Interviewer: How does a binder grip a surface where lysines and arginines surround a few exposed hydrophobic side chains? That is the problem at this site on a bacterial transposase IS200-like domain-containing protein.

The target is: MVGMPRTPREKSPTGIYHIIMRGVNRQRIFEDHEDRQKLLEKLFKFRGVSGYRIFAYCLMDNHIHILIQENKEPLSRAMKRLSSSYVMYFNHKYERVGHLFQERYRSEVVDNDRYLLTALRYIHQNPLKAKMVEDVTSYRWSSYNEYLNDGYLVDKDFVLELFGPSREKALAQFIAFHGEINDDKCIEMKNRE

The starting 87-residue minibinder is: QFTEEEKEILRALLDALQELFEVFKKVYPKYTNDEDFEDFLRFWKRYLEYMEELYENGEYDEFVEIMYFLVDAIIDFFETFLEELLQ

Computed backbone of the complex, before any changes:
Amino acid sequence: MVGMPRTPREKSPTGIYHIIMRGVNRQRIFEDHEDRQKLLEKLFKFRGVSGYRIFAYCLMDNHIHILIQENKEPLSRAMKRLSSSYVMYFNHKYERVGHLFQERYRSEVVDNDRYLLTALRYIHQNPLKAKMVEDVTSYRWSSYNEYLNDGYLVDKDFVLELFGPSREKALAQFIAFHGEINDDKCIEMKNRE
Amino acid sequence: QFTEEEKEILRALLDALQELFEVFKKVYPKYTNDEDFEDFLRFWKRYLEYMEELYENGEYDEFVEIMYFLVDAIIDFFETFLEELLQ
Repeated sequence: MVGMPRTPREKSPTGIYHIIMRGVNRQRIFEDHEDRQKLLEKLFKFRGVSGYRIFAYCLMDNHIHILIQENKEPLSRAMKRLSSSYVMYFNHKYERVGHLFQERYRSEVVDNDRYLLTALRYIHQNPLKAKMVEDVTSYRWSSYNEYLNDGYLVDKDFVLELFGPSREKALAQFIAFHGEINDDKCIEMKNRE
Repeated sequence: QFTEEEKEILRALLDALQELFEVFKKVYPKYTNDEDFEDFLRFWKRYLEYMEELYENGEYDEFVEIMYFLVDAIIDFFETFLEELLQ
């Protein structure tokens, strides 16, 4: 058994997916804070043309997690805009040529609110579980703090309303949810070279 | 292996991409207002320089691969630009 054939991406009835974009050969896709900032700026900018909604993100060293809802433009098209634009920046800055990201991003369908919240927590806790920080509030490059403070990229209202109609109570429950001990697993990447 | 005719085609394509770069560079500033334009121009210029190096070194397979990547990126940029302009 050499390997499994590729399968078509499952289509989400909600249009919501948890995706991973990873560097080729496990290479770093961010070398400094400016690089991460640039990626977030492009993700924000392309909302206008692509129409997607973001519920969570986390920018690790060699991969990106995004909890995202496609709209008028298919998700694959939107992610190609983002990756092409970021690669133009990154390859120039670091005097590189060629591909930065794996050809196909990984995706998992999110078809219910319970799983959406599980995926959201998983994404926000990734740096904690990777021992990059000691708590979720300490990682500048995830969306957790956007929910607590002024933020503009994630659709806070959509997510917080899942915890209830009172904003103050919903936020308290959101925080408590992230503090629960868990062994969440959302995406398993297929073994690929 | 690339034939001499194929090498001439590759040179012509590189020259065409260089000419397009110069035209776009002159015209585009009338419409730009952000860093994406700067990133795009720097990227394009860097790739033209790298393709020239590949051609001079006889690395035609990689030249073609890089050319496809560059052309694809140029198309993506123009599509985004046009869609933003027409909004």

Designer: The binder's second and third helices offer acidic residues to the charges, and aromatic ones to the target's Met88 and the loop around its Val97. All structures and outcomes here come from computation, not experiment.

Interviewer: Does editing the binder with Tyr47Ser/Glu84Asp strengthen its hold?

Designer: No, predicted binding gets weaker. Tyr47, on the second helix, packs against target Val97 and hydrogen-bonds to Asn91 and the Gly98 backbone. Serine only grazes Val97. Position 84 makes little contact either way, so I suspect the lost ring, though the edits come together.

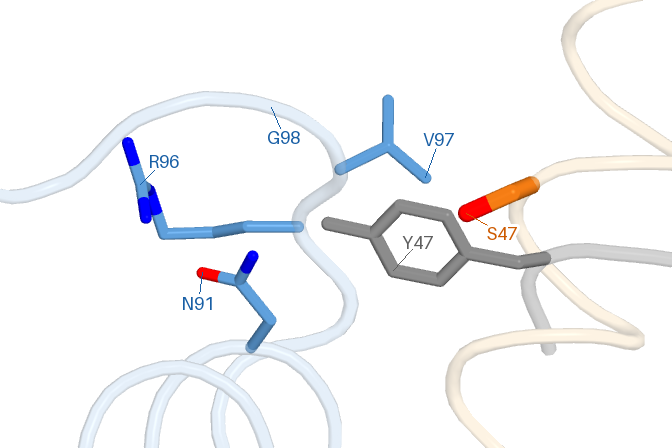
Tyr47Ser near target Asn91, Val97 and Gly98, with the old side chain gray, the new one orange and target residues blue. The close-ups each come from a single predicted structure, whose polar contacts are dashed; some don't hold up in repeat predictions, and the text doesn't count them.

Interviewer: How would the binder fare with Tyr47Arg/Ile66Thr?

Designer: Likely far worse than the starting design. Both original residues rest on target Val97, and more polar replacements may suit that hydrophobic spot poorly. The model cannot place this binder reliably, so the new contacts are unknown.

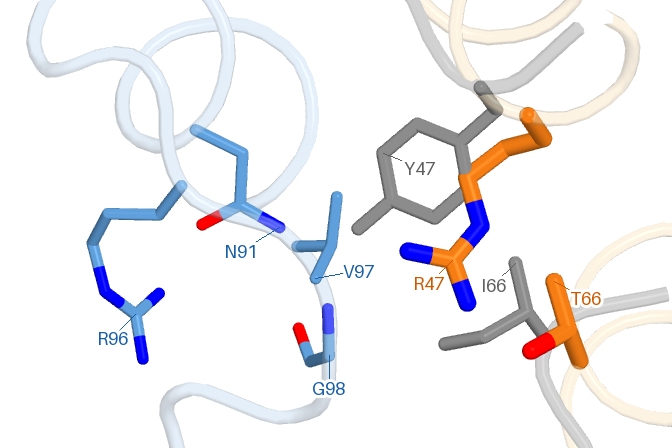
Tyr47Arg/Ile66Thr with target Asn91, Arg96, Val97 and Gly98.

Interviewer: Would Asp36Phe/Phe40Leu change binding?

Designer: Yes, it is predicted to weaken. Asp36 forms salt bridges with target Lys42 and Lys45, which phenylalanine cannot do, and Phe40 lies against target Met88. Either change could matter, but there is no dependable structure to inspect.

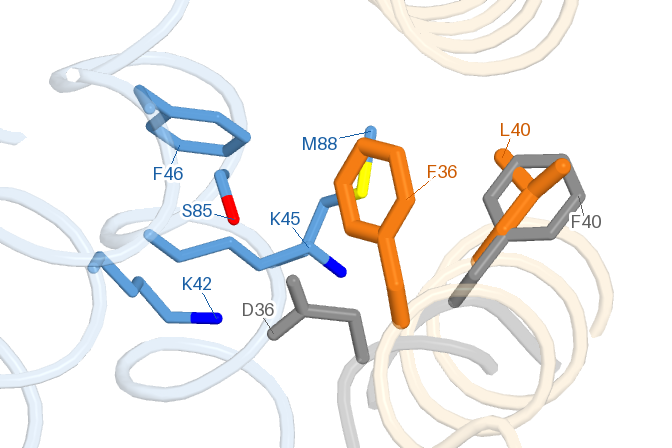
Asp36Phe/Phe40Leu with target Lys42, Lys45 and Met88.

Interviewer: Is Ala73Met/Asp76Glu likely to strengthen binding?

Designer: Yes, and it becomes the best design so far. On the third helix, Ala73 scarcely reaches target Met88, whereas methionine packs against Ser84, Val87 and Met88. Glu76 keeps the salt bridge to target Arg77 and adds packing on Arg81, but gives up the Lys80 bridge and Ser84 hydrogen bond. The longer side chains plausibly fill spare room.

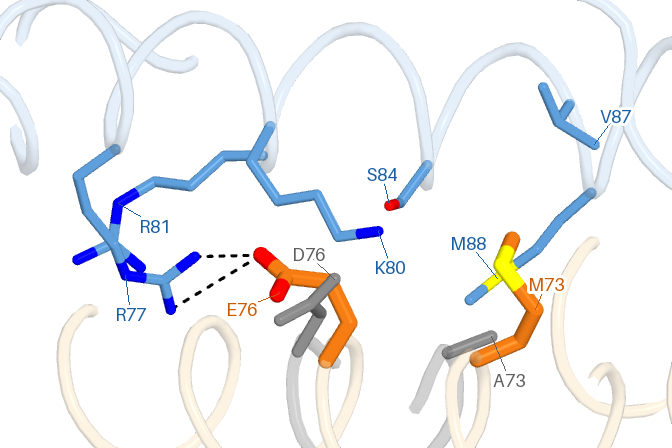
Ala73Met/Asp76Glu with target Arg77, Lys80, Ser84, Val87 and Met88.

Interviewer: Does adding Glu38Lys/Glu83Ala tighten the grip?

Designer: Yes, predicted binding strengthens, so both edits stay. Glu83 bridges to target Arg81 and packs on Val49, but also sits near the target's negative Glu73. Alanine makes only light contact, and relief from that repulsion may outweigh the lost bridge. Binder position 38 has no steady contact before or after, though its charge could contribute.

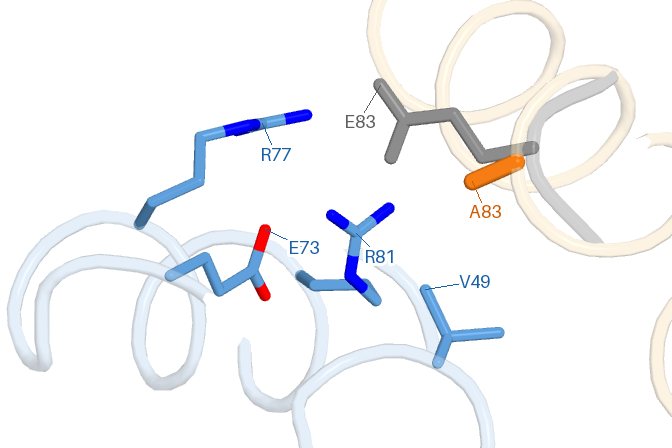
Glu83Ala with target Val49, Glu73 and Arg81.

Interviewer: How would Tyr47His compare with the best design so far?

Designer: Likely better, and it is carried forward. Histidine keeps the packing on target Val97 and the hydrogen bond to the Gly98 backbone, losing the one to Asn91. A compact polar ring seems sufficient here, but the contacts don't explain the gain, especially as two salt bridges disappear elsewhere.

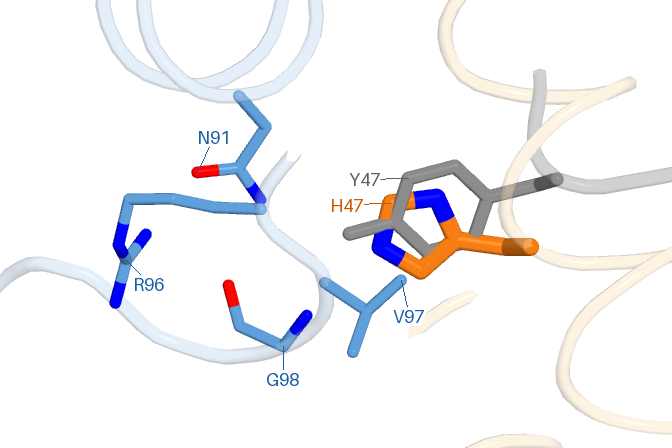
Tyr47His with target Asn91, Val97 and Gly98.

Interviewer: Would the binder hold any differently with Arg42Thr/Phe43Met/Glu79Gln?

Designer: Essentially no differently in the prediction, so these edits are dropped. Threonine packs on target His92 as arginine does. Methionine loses most of Phe43's contact with target Met88 and Asn91, and glutamine turns the salt bridge with target Arg77 into a hydrogen bond. New contacts between binder Asp39 and target His92 may compensate.

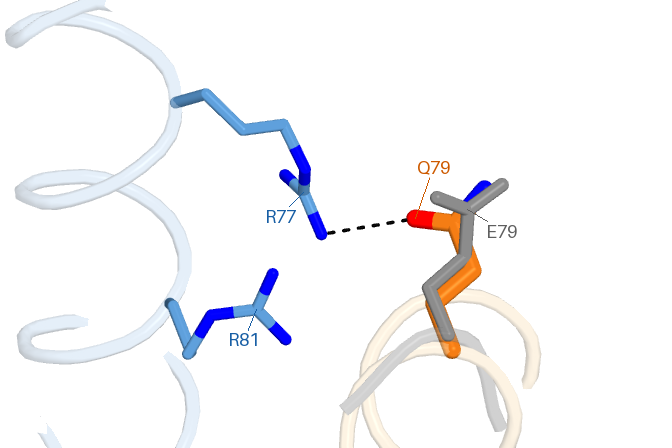
Glu79Gln with target Arg77 and Arg81.

Interviewer: Is Arg42Val/Arg46Leu/Phe69Tyr likely to help?

Designer: Yes, likely, and it is now the best design so far. Valine and leucine keep the arginines' packing on target His92 and Glu95, respectively, while removing two positive charges near a positive surface. Tyr69 still lies against target Gly98 and His99, and adds a hydrogen bond to the Gly98 backbone. Any of the three could contribute.

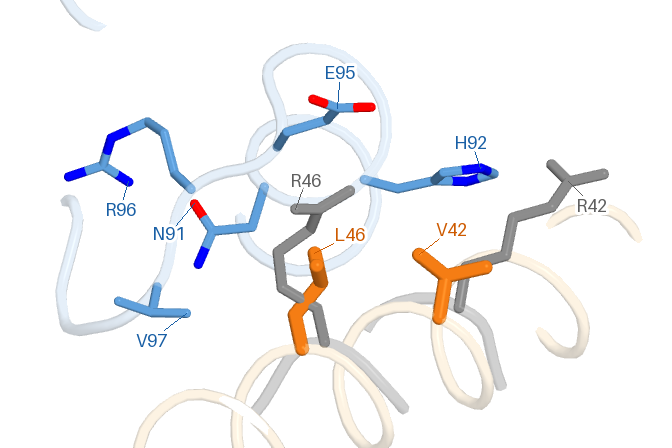
Arg42Val/Arg46Leu with target His92, Glu95 and Arg96.

Interviewer: Does Tyr69Glu/Asp72Pro improve the hold?

Designer: No, predicted binding gets much weaker. Glu69 still touches the target loop, but its backbone hydrogen bond moves from Gly98 to His99. Pro72 loses the salt bridge to target Lys80, and a proline may distort the third helix. Binder His47 also loses its bond to Gly98.

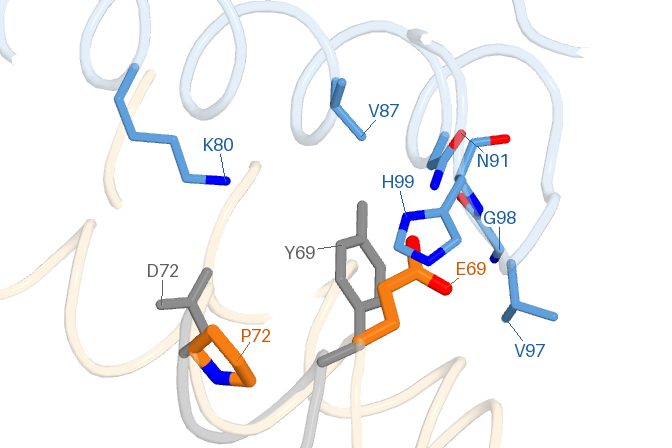
Tyr69Glu/Asp72Pro with target Lys80, Gly98 and His99.

Interviewer: Were the binder to carry Leu46Gln/Tyr69Gln, how would it do?

Designer: Likely far worse than the best design so far. Gln46 only skims the target where leucine packs on Glu95. Gln69 keeps tyrosine's contacts, yet binder His47 again loses its hydrogen bond to target Gly98. A ring at 69 may help seat this region, though neither replacement of Tyr69 comes alone.

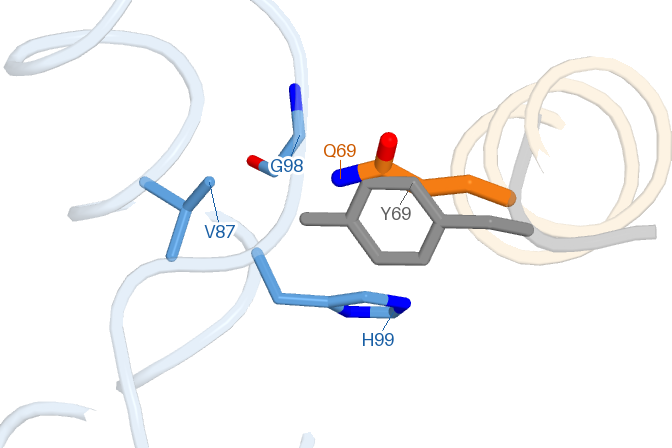
Tyr69Gln with target Val87, Gly98 and His99.

Interviewer: Would Tyr28Ala/Glu84Val make a difference?

Designer: Essentially none is predicted, and neither edit stays. Position 28, on the first helix, has no steady target contact either way. Glu84 now bridges to target Lys45 and packs on Val49. Valine gives up the bridge but packs against Lys45, Phe46 and Val49, apparently an even trade.

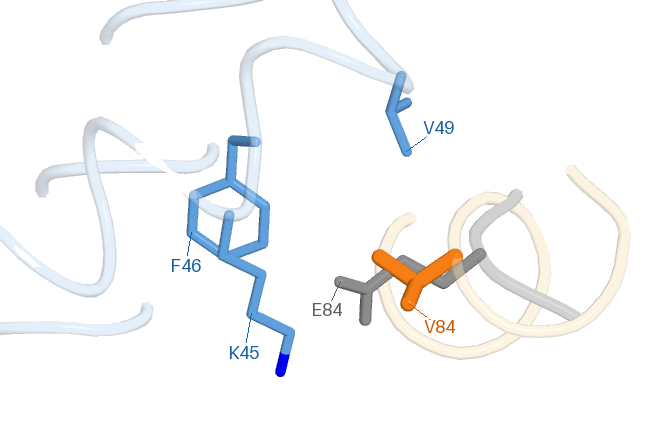
Glu84Val with target Lys45, Phe46 and Val49.

Interviewer: Is Glu8Gln/Ile66Met likely to strengthen binding?

Designer: No, it is probably neutral, so the best design so far stands. Position 8 makes no lasting contact with either side chain. Ile66 no longer touches the target steadily, and methionine reaches target Gly98, but that seems to add little.

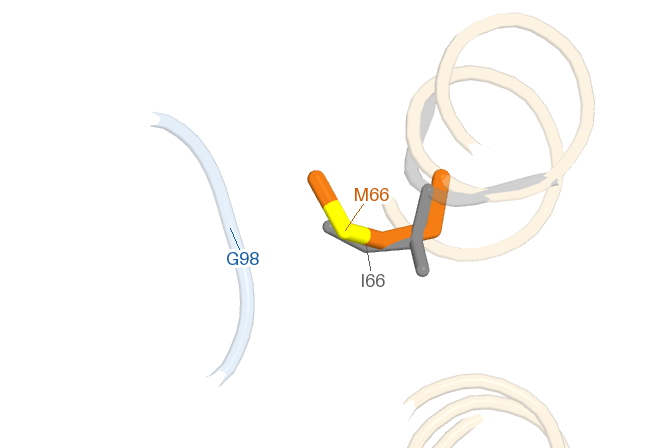
Ile66Met with target Gly98.

Interviewer: Does Asp36Glu/Glu84Asp give a firmer hold?

Designer: No, modelled binding gets weaker. Glu36 keeps the bridges to target Lys42 and Lys45 and adds a hydrogen bond to Ser85. The shorter Asp84 loses its Lys45 bridge and most of its contact with target Val49. That looks the likelier cause: keeping a charge may not suffice without the reach.

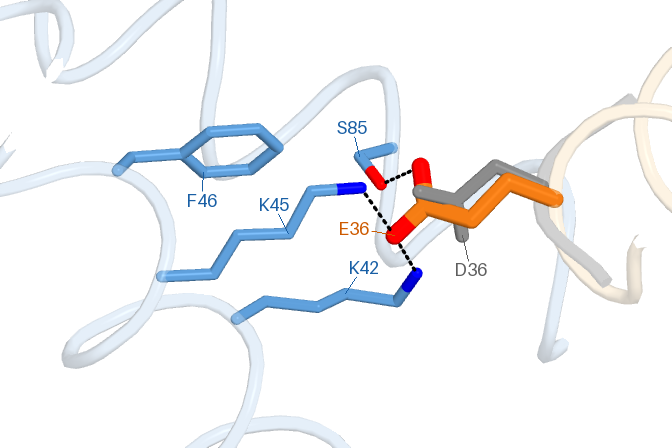
Asp36Glu with target Lys42, Lys45 and Ser85.

Interviewer: How would Asp39Ala/Glu76Leu/Glu84Arg fare?

Designer: Likely far worse than the best design so far. Ala39 loses packing on target Tyr89 and a hydrogen bond to His92. Leu76 forfeits the bridge to target Arg77, and Arg84 puts a positive charge beside target Lys45. Removing three acids probably spoils the match with this basic surface.

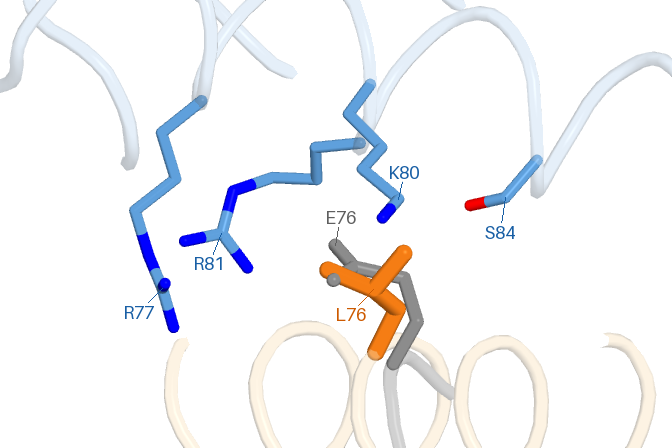
Glu76Leu with target Arg77, Lys80, Arg81 and Ser84.

Interviewer: Would Glu84Val alone alter binding?

Designer: Not appreciably in the prediction, so glutamate stays. Valine again swaps the salt bridge for packing on target Lys45, Phe46 and Val49. With the edit isolated, we can infer that this position accepts either kind of contact.

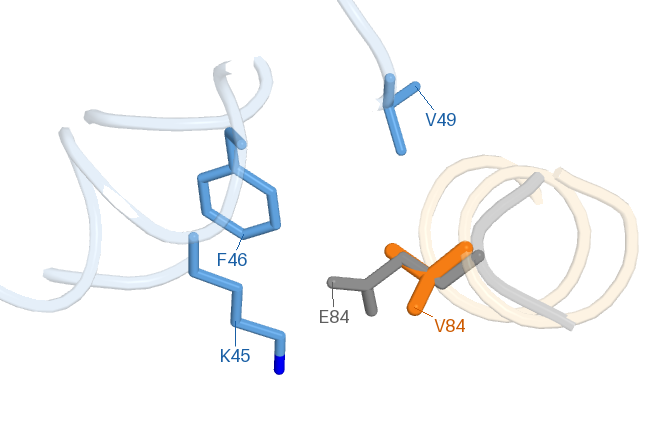
Glu84Val alone, with target Lys45, Phe46 and Val49.

Interviewer: Is Phe40Tyr/Phe43Tyr likely to improve binding?

Designer: No, it probably weakens it greatly. Both rings still pack on target Met88, but position 43 loses contact with Asn91, and binder Leu46 leaves target Glu95. Neither new hydroxyl finds a hydrogen bond on the target, so burying them may be costly.

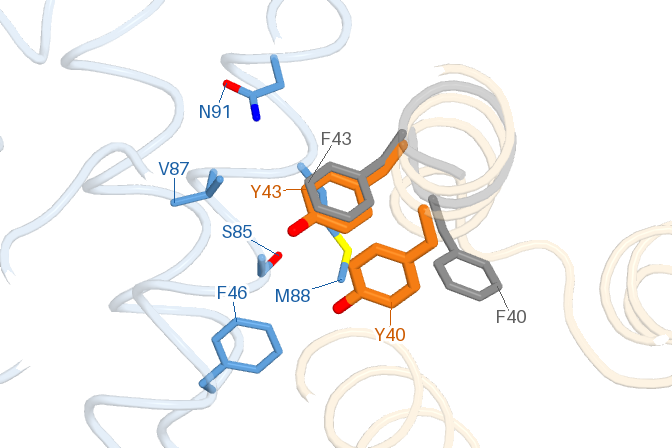
Phe40Tyr/Phe43Tyr with target Val87, Met88 and Asn91.

Interviewer: Does Leu46Ile/Tyr50Asn/Glu84Ala strengthen the hold?

Designer: No, predicted binding weakens. Isoleucine loses leucine's packing on target Glu95, and Asn50 still meets target Val97 but with a smaller, polar side chain. Ala84 gives up the bridge to target Lys45 and only brushes Val49. The cost could be shared among all three.

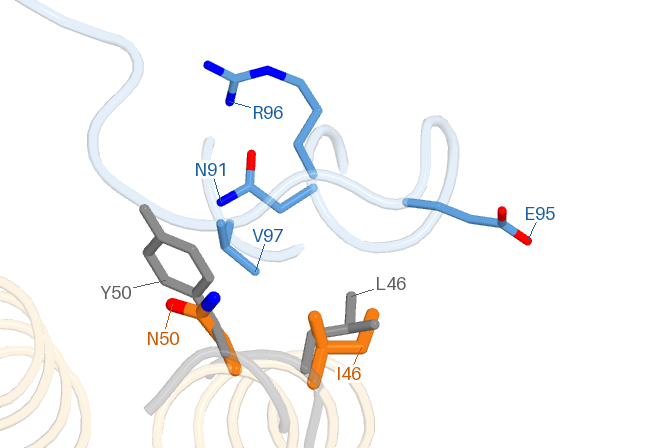
Leu46Ile/Tyr50Asn with target Asn91, Glu95, Arg96 and Val97.

Interviewer: Which design comes out best overall?

Designer: The one carrying Glu38Lys/Arg42Val/Arg46Leu/Tyr47His/Phe69Tyr/Ala73Met/Asp76Glu/Glu83Ala. It is predicted to bind far better than the start, with a confidently modelled interface.

Its sequence is: QFTEEEKEILRALLDALQELFEVFKKVYPKYTNDEDFKDFLVFWKLHLEYMEELYENGEYDEFVEIMYYLVDMIIEFFETFLAELLQ

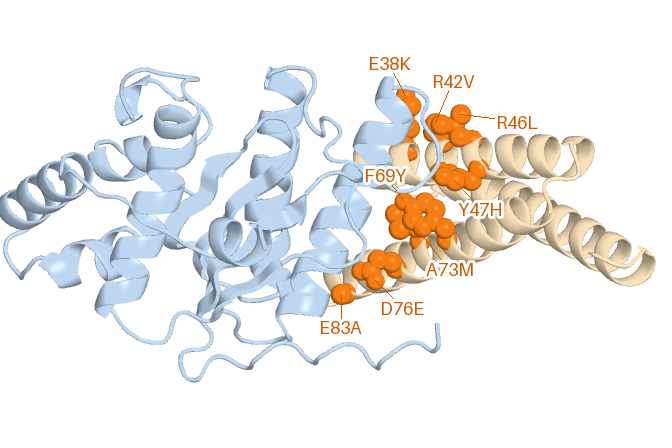
The whole final complex, with the target pale blue, the binder pale orange and side chains that differ from the start as orange spheres.

Interviewer: So what does this target want from a binder?

Designer: The predictions favor a hydrophobic center, with binder Phe40, Phe43, Met73 and Phe77 gathered on target Met88. Along the target loop they favor rings: His47 and Tyr50 on Val97, with His47 and Tyr69 hydrogen-bonding to the Gly98 backbone. Binder Val42 and Leu46 supply uncharged packing on target His92 and Glu95.

Around that center they favor acids, with binder Glu35, Asp36, Asp72, Glu76 and Glu79 facing the target's lysines and arginines, and Asp39 bonding to its His92. Binder position 83, near a target acid, does well as alanine, while 84 takes glutamate or valine.

The things to avoid come from combined edits, so they are less certain: hydroxyls on the rings at 40 and 43, losing the rings at 47 or 69, proline within the third helix, and shortening or removing acids that reach the target's positive charges.